# A nanobody on the strands of the ATP synthase epsilon chain

The starting design was a 118-residue nanobody that sat across a group of beta strands on the ATP synthase epsilon chain from Myxococcia, touching it with all three CDR loops. Nobody measured binding here: every structure and outcome came from computational prediction.

The target sequence: MQVTIVTPVGVKFAGEVASVIAPSQSGDVGILPGHQPLMAALRTGPAVVTIPGQEALYLVVDGGYVHVVDGEKVSIVTELCEGWRDIDAAAAKADYEAAFAVLQKASEETESATWKLKKHDVDLADTRIRVAATRP

The starting nanobody: QVQLQESGGGLVQAGGSLRLSCAASGTTSSIAFTGWYRQAPGKERELVAGITNDGVTYYADSVKSRFTISRDNAKNTVYLQMNSLKPEDTAVYYCAATLPGFEDNNYWGQGTQVTVSS

Co-folded model of the target and the binder:
């Protein structure tokens, strides 16, 4: 199964994989060879790519979508894609604490557009912490 | 390898249109993604639009709804239709073919100049 991950700065990864788990907005979706055609919106969360003969690769993804064609080709388009090598764990923890404090002080209603922007900052920093912890 | 030849650049008035072409030759069956990048003077190169081997498209926010990427598999050619051009779109446009790997594993064309006059 061929996967391609595209971000605004270019292709982060392209290659043969055994499986992809993508953080769909409706719940994580597991994609194996032969999967039905699918197009799903992504949330901020970890994607998991399994390369044959290797440990699972954990990647931060930030929105966008996943597209599955013929169970053979998977395309992920997302705002960023980071593995543990790309993450400063201390900076991610500091970002989480700052974003969480901002969200706790928010005066706007839960689920408002402004509240969701603040929640996104928390979710992104949290995902970075979790992916950084996959360091071998 | 992969060789890329861009064409279709030039001078155009604001509001006009151009169609860029990127013809690929060599081992083109291994291409995972074909992208159009641009670089204006004093700016970093940016990904403008691209298409995966399964037909999934990407567009930068600055060009959404104005630019359309398409592919002709019989000719191994990717096109960028650029409509409603603005002076801000003035740049050298590069085609790149991305092969499997980590990070941009690219073959690049020579670039084609696009100049949009006000």
């Amino acid at each position: 199964m061929q996967v391609t991950i595209v971000t605004p700065v270019g292709v982060k990864f392209a290659g043969e994989v055994a499986s992809v788990i993508a953080p769909s907005q409706s719940g994580d979706v597991g994609i194996l060879p032969g999967h039905q055609p699918l197009m799903a919106a992504l949330r901020t969360g970890p994607a998991v790519v399994t390369i044959p003969g290797q440990e699972a690769l954990y990647l931060v993804v930030d929105g966008g979508y996943v597209h599955v064609v013929d169970g053979e080709k998977v395309s992920i388009v997302t705002e960023l894609c980071e593995g543990w090598r790309d993450i400063d764990a201390a900076a991610a923890k500091a970002d989480y604490e700052a974003a969480f404090a901002v969200l706790q002080k928010a005066s706007e209603e839960t689920e408002s557009a402004t509240w969701k922007l603040k929640k996104h900052d928390v979710d992104l920093a949290d995902t970075r912490i979790r992916v950084a912890a996959t360091r071998p | 390898q992969v060789q890329l030849q861009e064409s279709g650049g030039g001078l155009v008035q604001a509001g006009g249109s151009l169609r860029l072409s990127c013809a690929a030759s060599g081992t083109t069956s291994s291409i995972a993604f074909t992208g159009w990048y641009r670089q204006a003077p004093g700016k970093e190169r940016e990904l403008v639009a691209g298409i995966t081997n399964d037909g999934v498209t990407y567009y930068a926010d600055s060009v959404k709804s104005r630019f359309t990427i398409s592919r002709d598999n019989a000719k191994n050619t990717v096109y960028l239709q650029m409509n409603s051009l603005k002076p801000e779109d003035t740049a050298v446009y590069y085609c790149a073919a991305t092969l499997p790997g980590f990070e941009d594993n690219n073959y690049w064309g020579q670039g084609t100049q696009v100049t949009v006059s006000s």

Residues are numbered sequentially along each chain, without an antibody scheme. In CDR1, the binder's F33 rested on target V6 and V11. CDR2 covered a patch that included target T4, Y65, H67, K73 and S75, while CDR3 ran alongside target V11 to A14, pairing backbone with backbone. Each variant was built on the best design so far, called the template, and compared with it.

## T52P/G101D

The first variant carried two replacements. Binder T52 had touched target T4 and hydrogen-bonded to S75, and binder G101 had made a backbone hydrogen bond with target A14.

The result was a large predicted loss, and the starting design remained the template. No reliable pose emerged. Proline lacks threonine's hydroxyl, and both replacements restrict the backbone, so either could have been responsible.

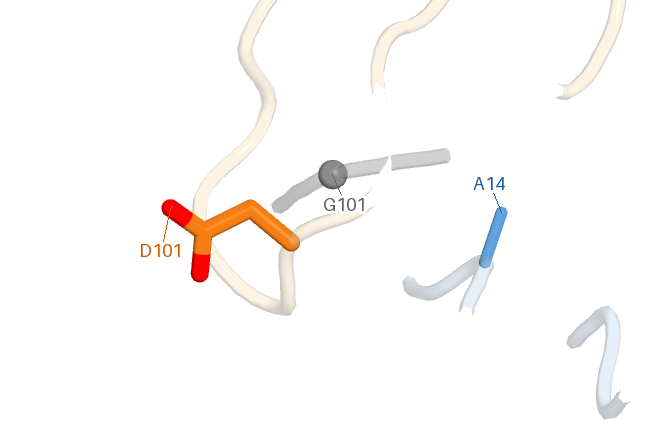
G101D near target A14, with the old residue in gray, the new one in orange and the target in blue. Dashes in these pictures mark polar contacts in a single prediction; only those that persist from model to model count as bonds in the text.

## T98V

In CDR3, binder T98 had leaned against target V11. Valine kept its shape while exchanging a hydroxyl for a methyl group.

That small change brought a large predicted loss and was dropped. The nanobody could no longer be placed with confidence. Perhaps the hydroxyl helped organize CDR3, but the contacts did not establish this.

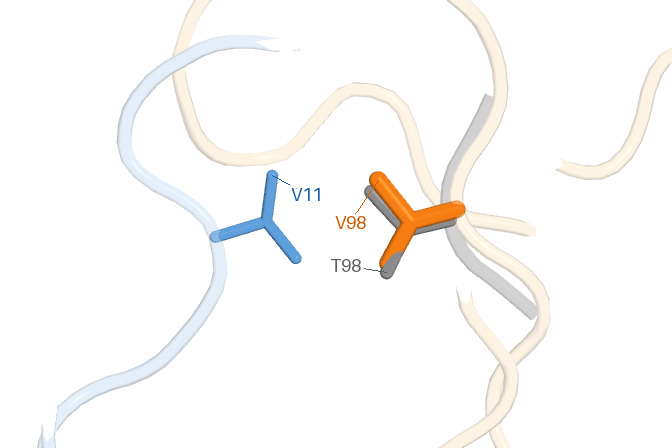
T98V beside target V11.

## Y58K

The ring of binder Y58, in CDR2, had covered target V6 and P8. Lysine in its place gave a predicted loss, so tyrosine stayed.

K58 still reached V6 but no longer P8, and binder N53 lost its contact with target K73. A flexible, charged chain was probably a poorer cover for this nonpolar patch than a flat ring.

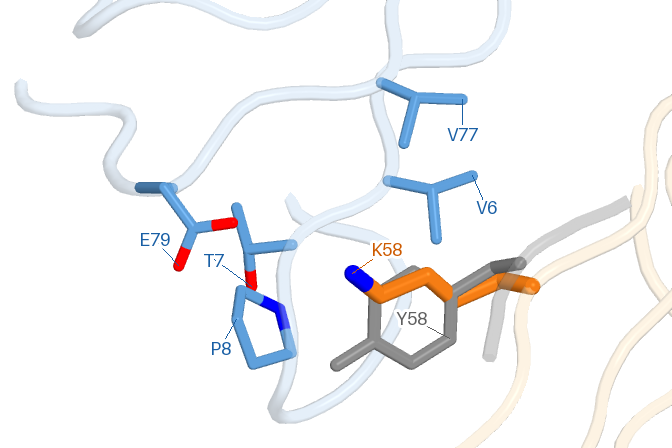
Y58K with target V6, P8 and V77 nearby.

## D54Y/E103D

Binder D54 in CDR2 had touched target V69 and K73 and hydrogen-bonded to S75. Binder E103 in CDR3 had held target K12 through packing, a backbone hydrogen bond and a salt bridge, while lying near the like-charged target D86.

Together the replacements produced a predicted gain, and this variant became the template. Y54 kept K73 and S75, let go of V69 and added a hydrogen bond to the backbone of target V74. D103 preserved the glutamate's contacts. Elsewhere, binder L47 gained a backbone bond with target P8, while binder T52, N53 and V56 lost contacts with target S75, K73 and H67, respectively. The new hydrogen bonds may have helped, but neither replacement could be credited alone.

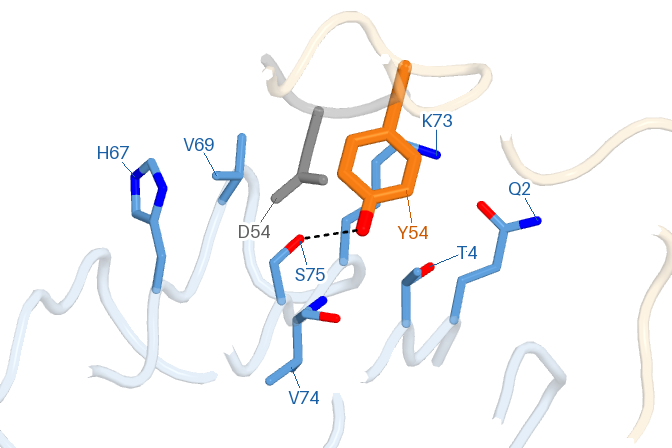
D54Y among target V69, K73, V74 and S75.

## A32Y

Binder A32, in CDR1, had only grazed target A14. A predicted gain followed its replacement with tyrosine, which was carried forward.

Y32 lay across target Q2, A14 and G15, and the contact with target T4 passed from binder T52 to F33. The ring apparently covered strand surface that alanine was too short to reach.

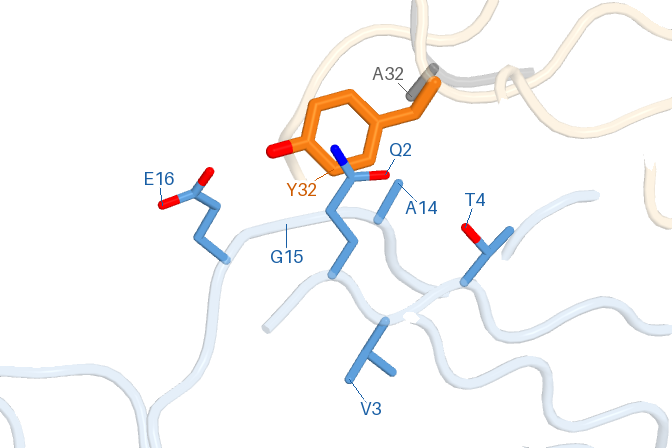
A32Y facing target Q2, A14 and G15.

## Y58R

In this template, binder Y58 rested on target V6 and V77. Arginine there caused a large predicted loss, and the template was unchanged.

There was no trustworthy pose to inspect. Taken with lysine, the result suggested that this hydrophobic patch was a poor home for a long, positively charged side chain.

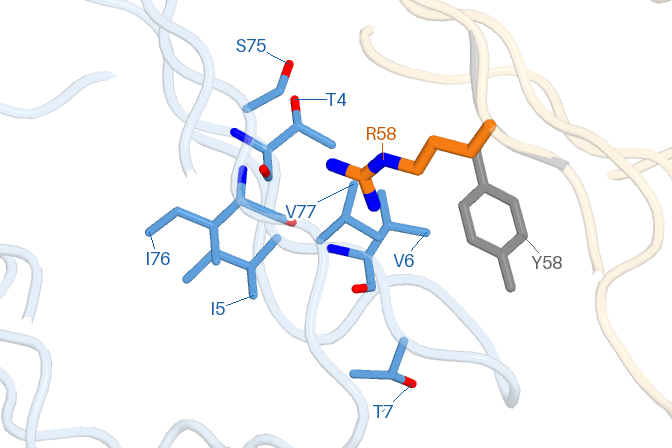
Y58R laid onto the earlier design's pose, near target V6 and V77.

## G101T

Binder G101, bonded through its backbone to target A14, was now replaced on its own. The predicted loss was large, and glycine was retained.

T101 kept the A14 bond, and binder F102 gained a contact with target I51. However, binder D103 lost its backbone bond, packing and salt bridge with target K12. A branched side chain likely reshaped the loop, with the cost appearing two residues away.

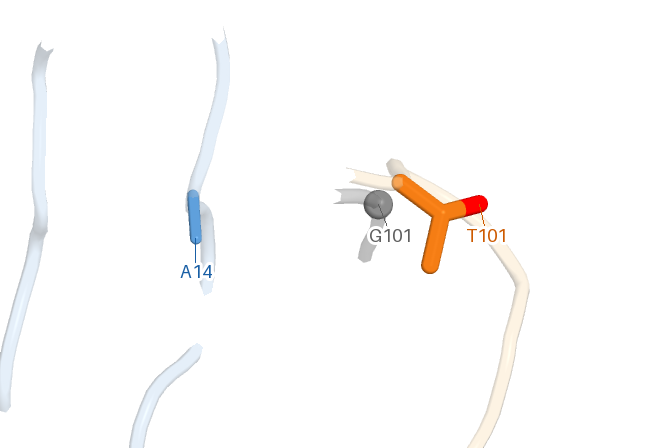
G101T next to target A14.

## D103F

Binder D103 had paired with target K12 through both backbone and charge, with target D86 close by. Phenylalanine led to a large predicted loss and was not kept.

F103 retained the backbone bond and touched target K12 and L59, and binder F102 reached target I51. But the salt bridge was gone, and binder D104 lost its contact with target G10 and a hydrogen bond to the V11 backbone. Extra nonpolar contact seemingly could not repay those polar interactions.

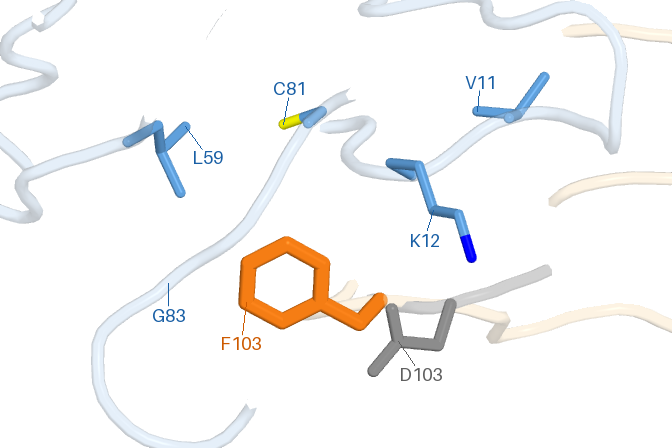
D103F with target V11, K12 and L59.

## Y54G

Binder Y54 had touched target K73 and hydrogen-bonded to V74 and S75. Glycine removed that side chain entirely.

This was a predicted gain, and the variant became the template. G54 scarcely reached target V69 and K73, but binder T52 recovered target T4 and its hydrogen bond to S75, and binder Y32 extended onto target V3. Binder F33, Y37 and L47 gave up contacts with target T4, G10 and P8, respectively. Less bulk or a freer backbone may have let CDR2 settle. Tyrosine had arrived in a favorable pair, yet it was not the best residue for its position.

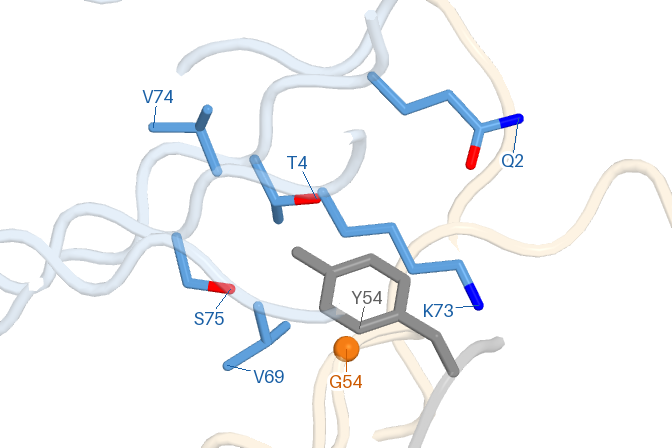
Y54G opposite target V69, K73, V74 and S75.

## Y32T

Binder Y32 now spanned target Q2, V3, A14 and G15. Shortening it to threonine meant a predicted loss, so the template stood.

T32 touched only A14, which supported the idea that this position needed reach.

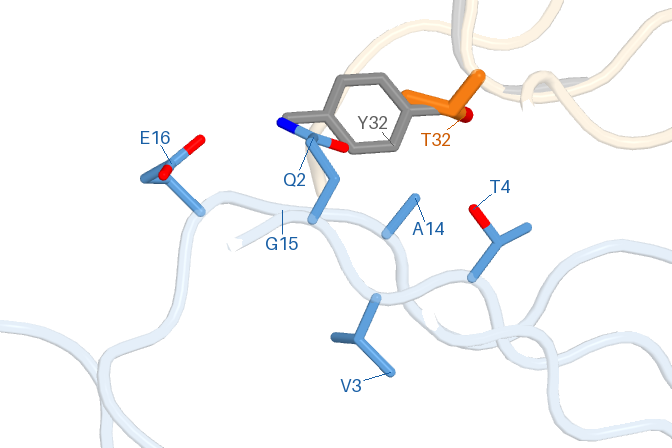
Y32T against target Q2, V3, A14 and G15.

## Y32L

Leucine, a sizeable nonpolar residue, next replaced the same tyrosine on target Q2, V3, A14 and G15. It too gave a predicted loss and was set aside.

L32 reached Q2 and A14 but missed V3 and G15, and binder N53 lost a backbone hydrogen bond to target K73. The ring's breadth seemed to matter more than hydrophobicity alone.

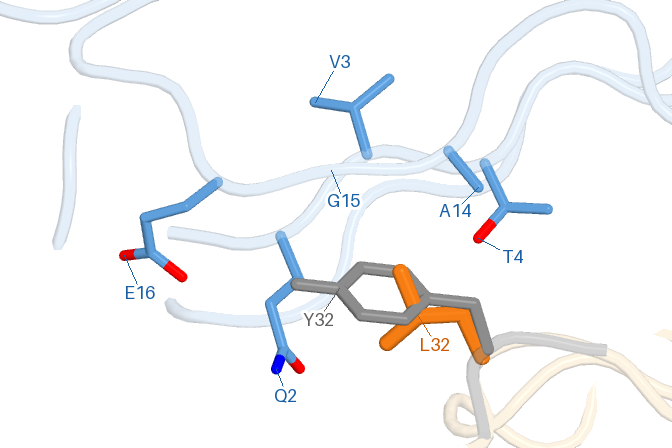
Y32L beside target Q2, V3, A14 and G15.

## P100I

Binder P100, in CDR3, had made only glancing contact with target A14 and G15. With isoleucine came a large predicted loss, and proline stayed.

I100 did pack against G15, so the contacts did not explain the result. Proline may have served mainly to hold the loop's shape.

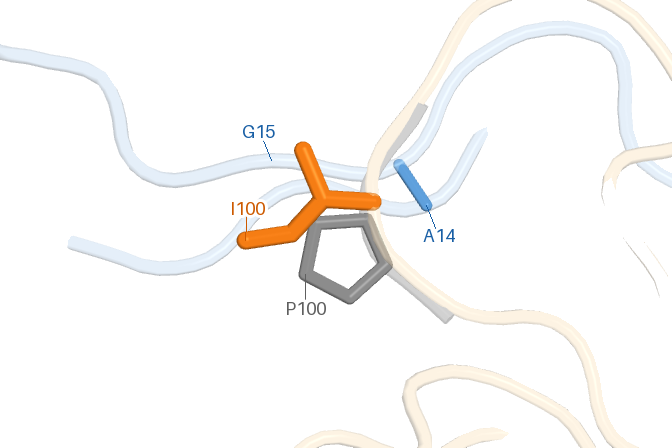
P100I near target A14 and G15.

## Y58W/F102M

Binder Y58 had covered target V6 and P8, and binder F102 had lain on target F13 and L57. Replacing both left the prediction essentially unchanged, and the template was kept.

W58 preserved both contacts, whereas M102 held only F13. Another aromatic ring appeared acceptable at position 58, although opposing effects of the two replacements could have cancelled.

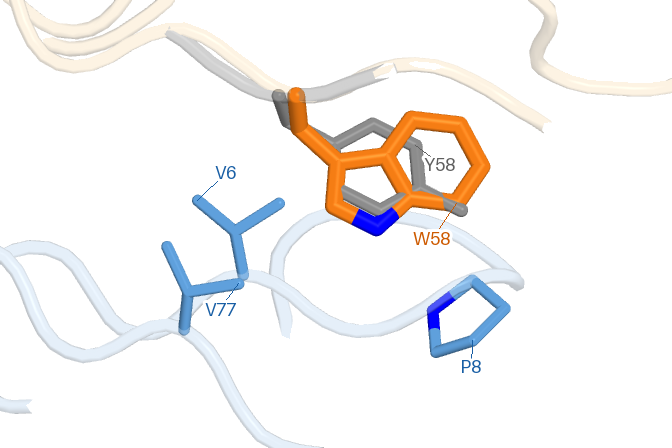
Y58W over target V6, P8 and V77.

## F33Q

Binder F33 had sat on target V6 and V11 from the beginning. Glutamine produced a large predicted loss and was discarded.

The pose became uncertain. A polar amide was presumably a poor substitute for a ring against two valines.

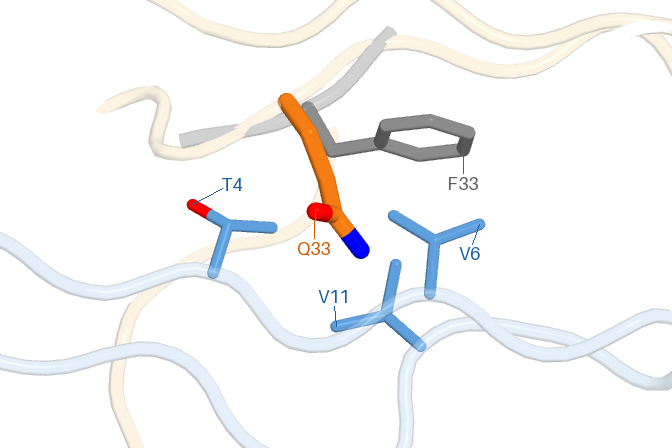
F33Q laid onto the earlier design's pose, with target T4, V6 and V11.

## P100Y

Tyrosine then replaced binder P100, which had just brushed target A14 and G15. The outcome was a large predicted loss, leaving the template as it was.

No dependable pose was found. Since both aliphatic and aromatic replacements had fared badly, proline's backbone constraint or compact size was the likely requirement.

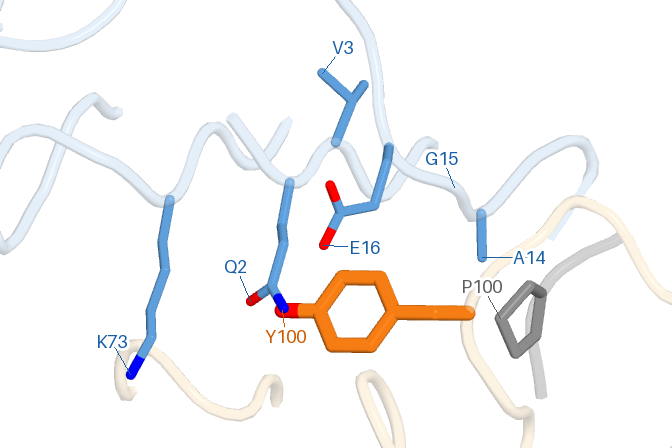
P100Y laid onto the earlier design's pose, near target Q2, A14 and G15.

## A32Y/D54G/E103D

The best design overall was the template established by Y54G. It differed from the start by A32Y/D54G/E103D and showed a large predicted gain over it, with a confidently modelled interface.

Its sequence: QVQLQESGGGLVQAGGSLRLSCAASGTTSSIYFTGWYRQAPGKERELVAGITNGGVTYYADSVKSRFTISRDNAKNTVYLQMNSLKPEDTAVYYCAATLPGFDDNNYWGQGTQVTVSS

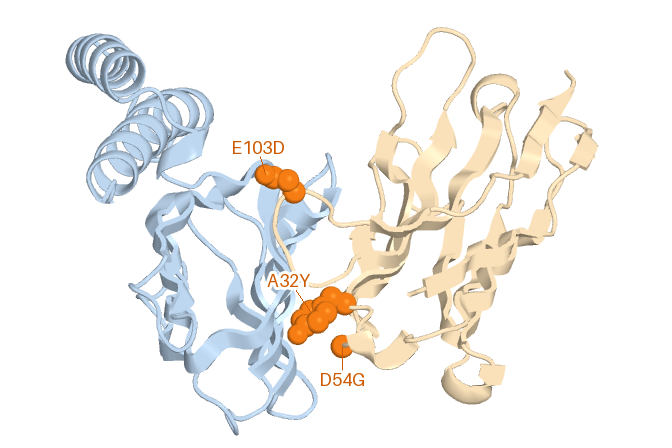
The whole final complex, with the target in pale blue, the binder in pale orange and A32Y/D54G/E103D as orange spheres.

## What this target wanted from a binder

The predictions favored aromatic rings over the target's strands: binder Y32 across Q2, V3, A14 and G15, binder F33 on V6 and V11, and binder Y58, or possibly tryptophan, on V6 and P8. In CDR2 they preferred glycine to tyrosine at position 54, with binder T52 bonded to target S75.

In CDR3 they favored backbone pairing with target V11, K12 and A14, apparently supported by binder T98, P100 and G101, and an acidic residue at binder position 103 facing target K12. They disfavored smaller residues at binder position 32, glutamine at 33, positive charge at 58 and phenylalanine at 103, along with every replacement tried at 98, 100 and 101, however little those side chains touched the target.